The binder, a nanobody, covered a face of the myxococcal large ribosomal subunit protein bL25 made mostly of β-strands, with loops at its edges. Hydrophobic side chains lay there among acidic ones, and the bordering loops offered glycines, lysines and exposed backbone.

Target sequence: MELSKVSATARATKGKGPARRLRASGQIPAVTYGKGRAARSLAVSPEQVADVLQSERGVNSVIELEVDGKEKLNVLIGEYQYHPVTRRLLHADFIEVDLNDPVEVKVPLELTGKAQGVVMGGKLQQVFLEVPVRCVPTKIPTKILHDVTELQIEQQVSAADLKLPEGVEILLPPKKTLATIATDRRAKSAEDEGAEDEKKKK

Starting nanobody: QVQLVETGGGLVQAGGSLRLSCATSGFTFSIAAMGWYRQAPGKERELVASINRRMITDYADSVKGRFTISRDNAKNTISLEMNSLKPDDTAVYYCNIIASYEDEPDNWGQGTQVTVSS

Predicted starting complex, target first:
Amino acid sequence: MELSKVSATARATKGKGPARRLRASGQIPAVTYGKGRAARSLAVSPEQVADVLQSERGVNSVIELEVDGKEKLNVLIGEYQYHPVTRRLLHADFIEVDLNDPVEVKVPLELTGKAQGVVMGGKLQQVFLEVPVRCVPTKIPTKILHDVTELQIEQQVSAADLKLPEGVEILLPPKKTLATIATDRRAKSAEDEGAEDEKKKK
Amino acid sequence: QVQLVETGGGLVQAGGSLRLSCATSGFTFSIAAMGWYRQAPGKERELVASINRRMITDYADSVKGRFTISRDNAKNTISLEMNSLKPDDTAVYYCNIIASYEDEPDNWGQGTQVTVSS
């Protein structure tokens, strides 16, 4: 599989002044860490990082990070920051991963189809927008799809109902509710049990 | 001002377990990558476990399979569960920020002593 690529240069200095000057030159500060190594300060292209974030896999993309044109690391994006007004990328961090070792990541859950319970006047409530899974980095799925067409009022989707690709393990209890269809009658009965997760953990 | 307070250390026999805790303040904890470090006498401080905002963890080879790092964003804490302790794990343990948008100043807590007897 061809990995997304990001070029980086090692930085000796940290701080708000050096970071501001770096951004003025068209790069952004970054950090790589993981595999038991000390964190390393880097400079990266915000355009290359943004292209990865806009790609199909987004933050779950496996990146080949090339440092100083010599060292190649396999990484995942750990965190990134946008300026709240200009929407320009300000910072990113990268965790180094081993392609043969499983990682635990969250993968988007997409419900497809129009539930019959919604047609009948219920409201679809998706409790988990993403689900935690364990798999090797190259097998992280872009998203998990689940068809809710036959879901009726007051029925739910549980973790056990999901069909997962080979090599992907869900890290939720099998009975954990991921989505449900509620009615306005439940809202009128304020003391009735809601779909709140904490009430069901007892 | 960044503050980091480590607790949970103590004396334990080889094969035993400890759970360390780190209370933090003075920075945006929920988005930071955090780590546990240790420093044995006469040695440099080394990173033994890390956890980032996405809950992706990493461990030094010497502790992999025995230590578990976790975080609680509601309490602004990280924890280190240490099992199957060995005398070589004897050190002062510290928590700190590994990566943060806010470019935190260098500030280490007092640490917590872990002593593993043979």

All structures, and all judgments of whether a change strengthened, weakened or maintained binding, came from computation rather than measurement. Residues are numbered sequentially along each chain, not by an antibody scheme.

At the start, the binder's A33, N52, I98 and A99 surrounded the target's Y33. CDR2 also reached target V59, E79, I95 and the G34–G36 loop, while CDR3 extended toward target Q81, H91 and G15.

## Round 1: R53S

The predicted verdict on R53S, in CDR2, was improved binding. The arginine had packed against the target's E79 and formed a salt bridge with it, whereas the serine hydrogen-bonded to that same glutamate. Elsewhere, binder D103 lost touch with target G15. An exposed salt bridge can be worth little once the cost of desolvating and ordering a long side chain is paid, so a short donor may have served E79 more cheaply. R53S became part of the running best.

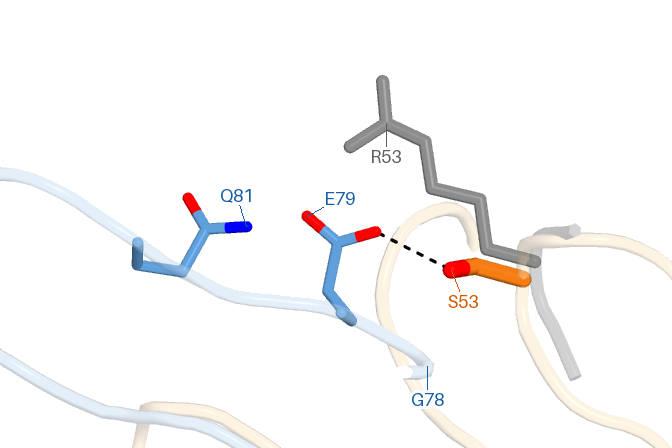
R53S near target G78, E79 and Q81, with the old side chain in gray, the new one in orange and target residues in blue. Each close-up shows one of several predicted models, with close polar atoms joined by dashes; a bond that most other predictions lack is treated as absent in the text.

## Round 2: D58N

D58N, also in CDR2, yielded a binder predicted to grip the target far less firmly than the running best. The aspartate had rested against target G34 and K35 and hydrogen-bonded to the backbone of K35 and G36. With asparagine, no reliable binding arrangement emerged. The two residues are almost the same size, which suggests that the loop's backbone NH groups, and perhaps its lysine, favored a charged acceptor. D58 stayed.

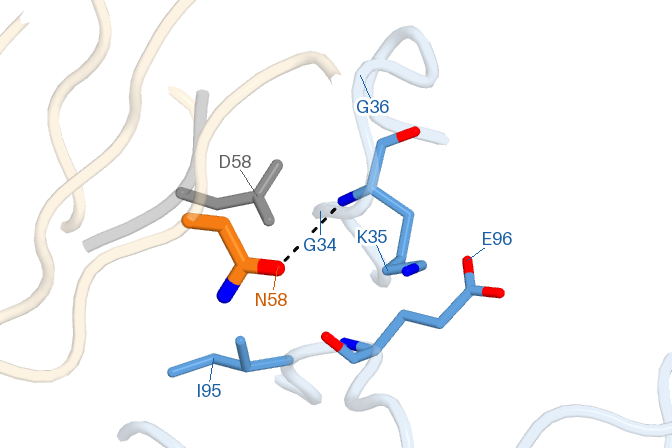
D58N beside target G34, K35, G36, I95 and E96.

## Round 3: S100N

Benchmarked against the running best, the CDR3 variant S100N ranked lower for predicted binding. The serine had only grazed target H91, and the asparagine made no lasting contact. Next door, binder Y101 left target L90, picked up A30 and V31, and hydrogen-bonded to D93. Binder I31 lost its packing on target E79, and binder N52 its packing on target Y33. The substitution may have rearranged the loop at the expense of nearby contacts, and it was dropped.

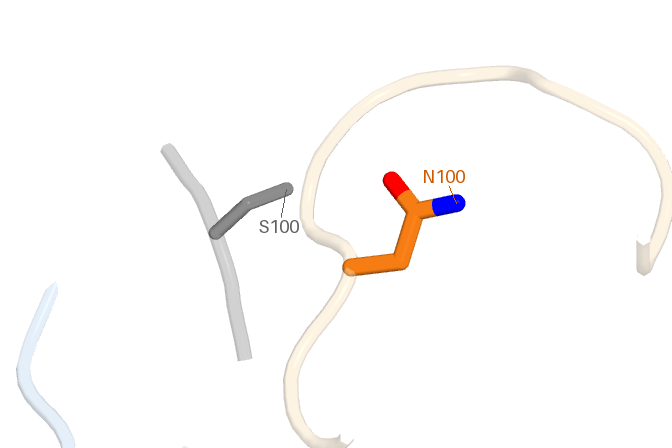
S100N, with the old binder laid onto the new pose and no target residue close enough to be drawn.

## Round 4: E104Q

E104Q, when placed in the running best, left predicted binding about where it was. This CDR3 glutamate had lain at the fringe of target K14, and the glutamine hydrogen-bonded to that residue through its own backbone. Such a bond needs no particular side chain, and the negative charge apparently contributed little. The running best kept E104.

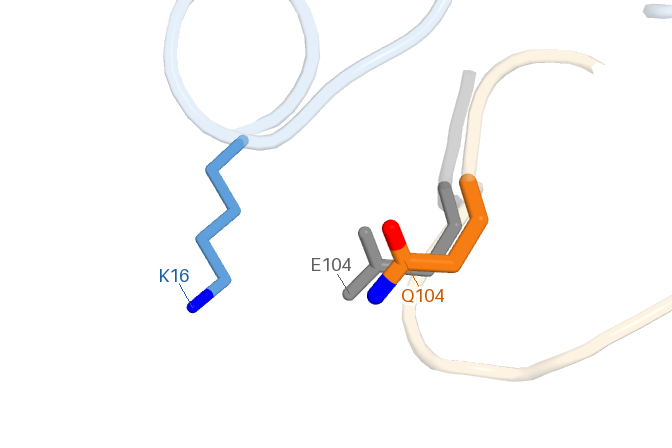
E104Q with target K16.

## Round 5: A33D

For A33D, in CDR1, the model expected binding to fall sharply. The binder's alanine had packed against the target's Y33, and the aspartate variant could not be placed on the target with confidence. A carboxylate here would probably be cramped, cut off from water and uncomfortably near target D93, although this round could not separate size from charge. The alanine was retained.

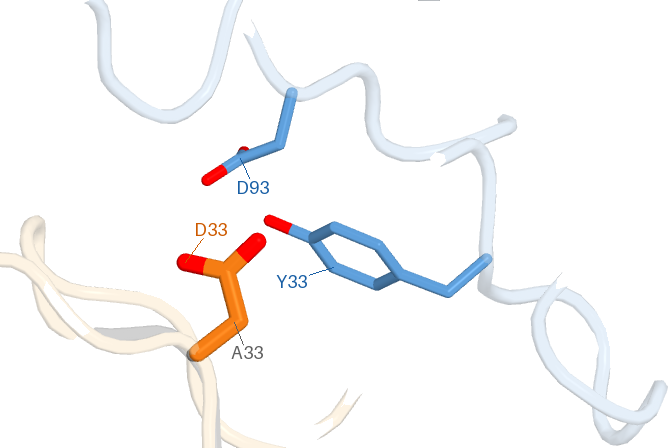
A33D laid onto the earlier design's pose, with target Y33 and D93.

## Round 6: S100Y

After S100Y, the binder showed a predicted gain in affinity over the running best. Like the serine, the tyrosine merely brushed target H91. Binder D103 regained its packing on target G15, while binder Y101 lost target L90. These contacts did not really explain the gain. One possibility is that an aromatic ring supported a useful CDR3 shape in a way that serine and asparagine did not. S100Y was carried forward alongside R53S.

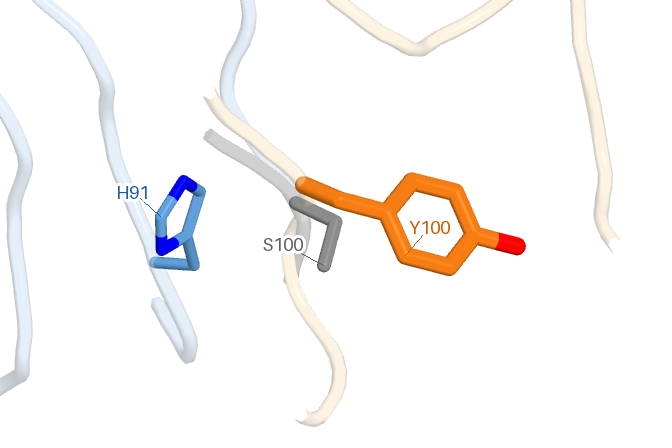
S100Y next to target H91.

## Round 7: S50V

The computed verdict on S50V, in CDR2, was stronger binding. The serine had made no consistent contact with the target, but the valine packed on target Y33. Binder I31 also gained packing on target Q81, and binder S53 on E79. A compact hydrophobic side chain plausibly filled spare room beside the tyrosine ring and helped the neighboring residues settle. The running best now carried S50V+R53S+S100Y.

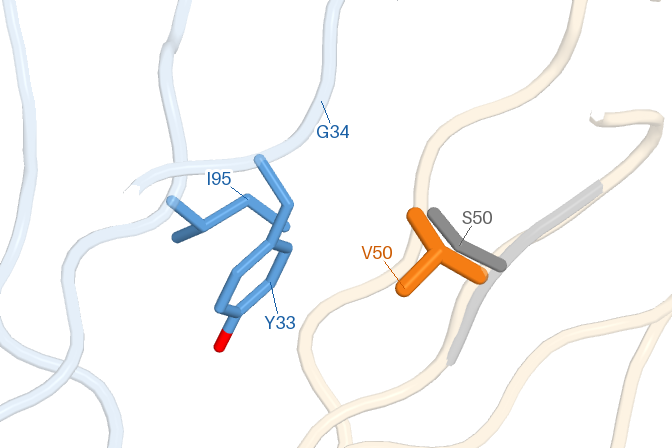
S50V with target Y33, G34 and I95.

## Round 8: A33R

A33R gave a binder expected to hold the target much more weakly than the running best. Where the binder's alanine had sat against target Y33, arginine left no dependable model of the complex. It might in principle have paired with target D93, yet it fared badly, as aspartate had. With both charges disfavored, the likely problem was too little room, or the burial of any charge at all. A33R was discarded.

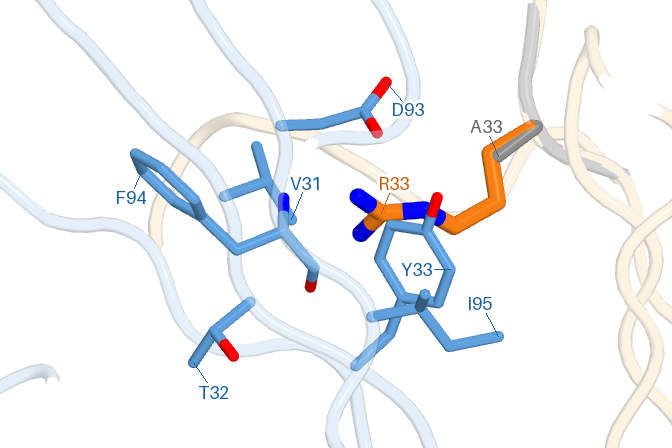
A33R laid onto the earlier design's pose, with target V31, T32, Y33, D93, F94 and I95.

## Round 9: I98P

The I98P variant, altered in CDR3, ranked far below the running best for predicted binding. The isoleucine had packed on target Y33, but proline kept no stable contact and the binder shifted on the target. Binder L47 now met target G36 and R37, and binder Y100 met V31. Meanwhile, binder I31 lost target E79 and Q81, and binder I56 lost V105. Proline removes a backbone NH and restricts the chain, so it may have distorted the base of CDR3 as well as giving up hydrophobic packing. I98 stayed.

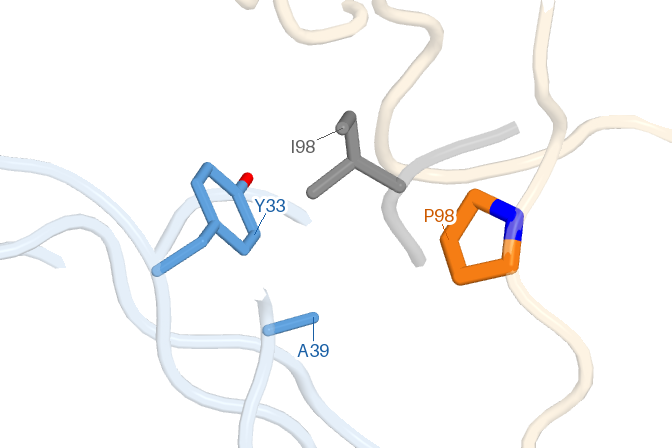
I98P with target Y33 and A39.

## Round 10: A33I

Placed in the running best, A33I shifted predicted binding strongly for the worse. The binder's alanine again gave way to a residue that produced no credible docking, so no replacement for its contact with target Y33 could be described. Isoleucine is uncharged, which made this result informative. Acidic, basic and hydrophobic substitutions had all been costly, and the simplest inference was that each was too large. Alanine remained.

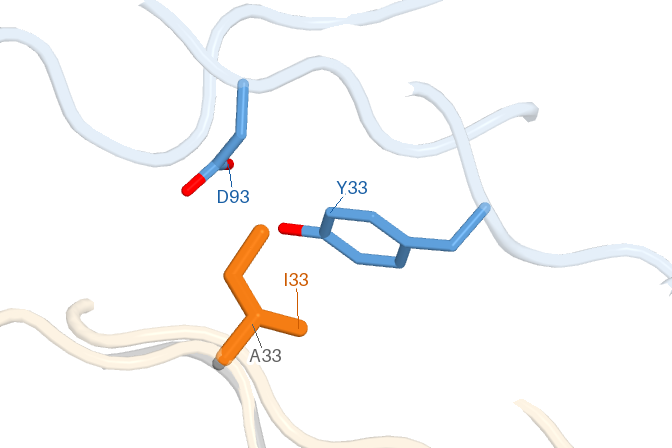
A33I laid onto the earlier design's pose, with target Y33 and D93.

## Round 11: D103Y

For D103Y, in CDR3, the model expected binding to hold roughly steady. The aspartate had formed a salt bridge with target R11 and packed on K14 and G15, while the tyrosine had no persistent partner. Elsewhere, the binder's framework K64 gained a salt bridge with target D101. Binder Y101 hydrogen-bonded to target Q81 and traded its packing on H91 for a hydrogen bond from its own backbone, and binder I31 lost Q81. Either the gains offset the losses or the aspartate's peripheral contacts were worth little. D103 was kept.

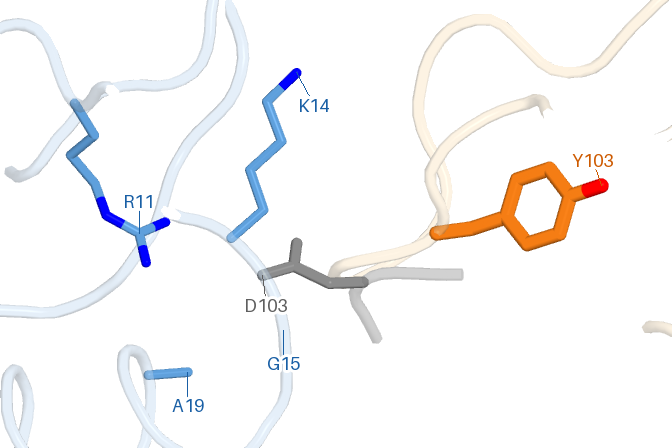
D103Y with target R11, K14, G15 and A19.

## Round 12: I56D

After I56D, in CDR2, the binder showed a large predicted loss in affinity relative to the running best. The isoleucine had packed on target I95 and V105, and the aspartate variant found no convincing position on the target. Those hydrophobic side chains offer a carboxylate nothing to replace the water it would shed, which probably accounted for the loss. I56 stayed.

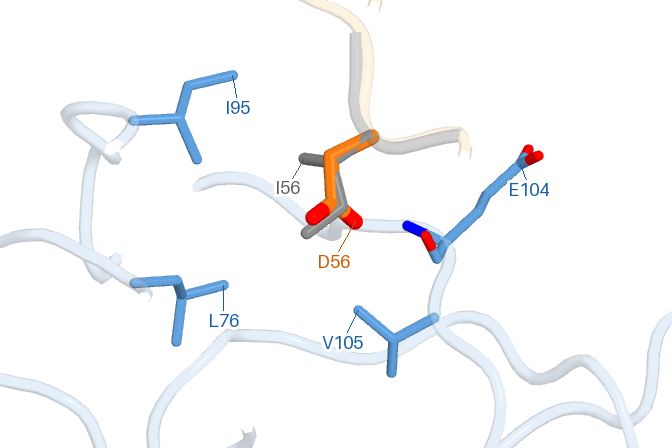
I56D laid onto the earlier design's pose, with target L76, I95, E104 and V105.

## Round 13: I31L

The predicted verdict on I31L, in CDR1, was essentially unchanged binding. Isoleucine had packed on target E79 and Q81, whereas leucine kept only Q81, and the salt bridge between binder K64 and target D101 appeared again. Lying against polar side chains, this position seemed to tolerate a change in hydrophobic shape. The running best kept I31.

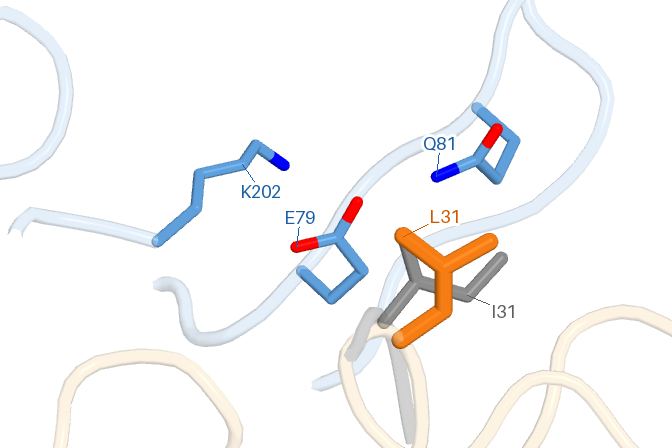
I31L with target E79, Q81 and K202.

## Round 14: R54S

R54S, in CDR2, yielded a binder whose predicted grip was far weaker than that of the running best. The arginine had hydrogen-bonded to the backbone of target V59 and I77 and to N60, while packing on V59 and G78. With serine, the complex could not be modelled with confidence. The same swap had been favorable at position 53, where serine could still reach the partner glutamate. Here it presumably lacked both the length and the array of donors needed to engage the backbone carbonyls. R54 was retained.

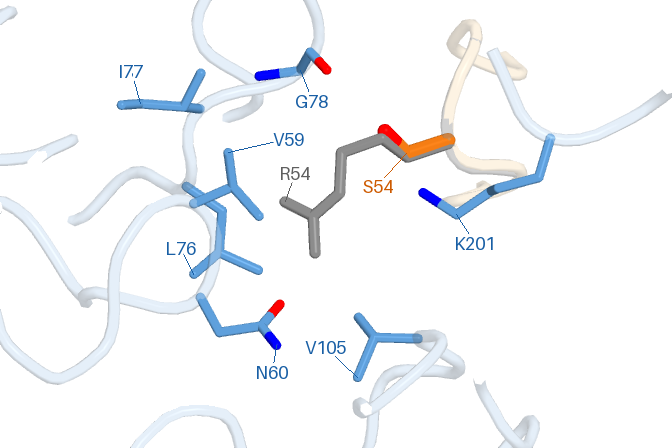
R54S laid onto the earlier design's pose, with target V59, N60, L76, I77, G78, V105 and K201.

## Round 15: Y100D

Set against the running best, the Y100D variant ranked much lower for predicted binding. The tyrosine had only skimmed target H91, and the aspartate packed on target K14 instead. Binder D103 lost its packing on K14 and G15, and binder S53 its packing on E79. Those losses alone hardly explained so large a drop. Since asparagine had also been unfavorable here, these short side chains may have disturbed the loop's shape, with aspartate adding charge to an already acidic CDR3. Y100 stayed.

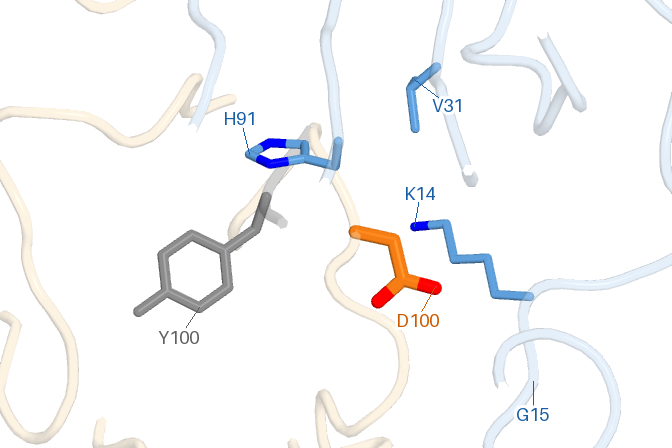
Y100D with target K14, G15, V31 and H91.

The best design overall was S50V+R53S+S100Y, predicted to bind far better than the starting nanobody and modelled with a confident interface.

Final sequence: QVQLVETGGGLVQAGGSLRLSCATSGFTFSIAAMGWYRQAPGKERELVAVINSRMITDYADSVKGRFTISRDNAKNTISLEMNSLKPDDTAVYYCNIIAYYEDEPDNWGQGTQVTVSS

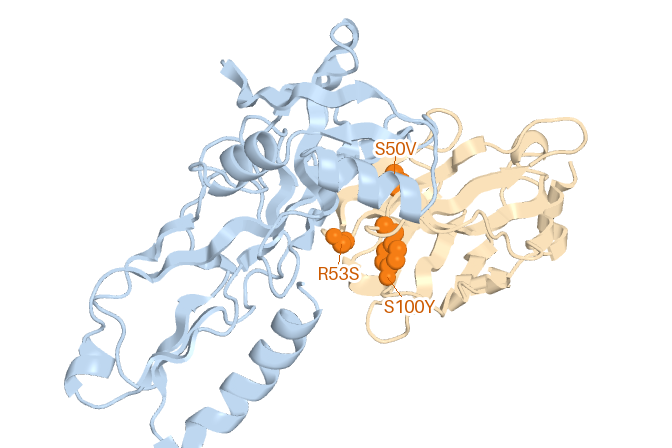
The whole final complex, with the target in pale blue, the binder in pale orange and the side chains that differ from the start as orange spheres.

Taken together, the predictions favored a close, mostly hydrophobic fit around the target's Y33: a tiny alanine at binder position 33, valine at 50 and isoleucine at 98. Binder N52 and A99 completed that cluster but were never varied. In CDR2, they favored arginine at 54 for the target backbone at V59 and I77, a hydrophobic residue at 56 for target I95 and V105, and aspartate at 58 for the target's G34–G36 loop. Serine was preferred to arginine at 53, opposite target E79, and tyrosine did best of the residues tried at 100 despite little direct contact.

Binder positions 31, 103 and 104 tolerated the substitutions tried. The changes to avoid, going by the predictions, were a larger side chain at 33, a short one at 54, an acid at 56, loss of the charge at 58, proline at 98, and asparagine or aspartate at 100.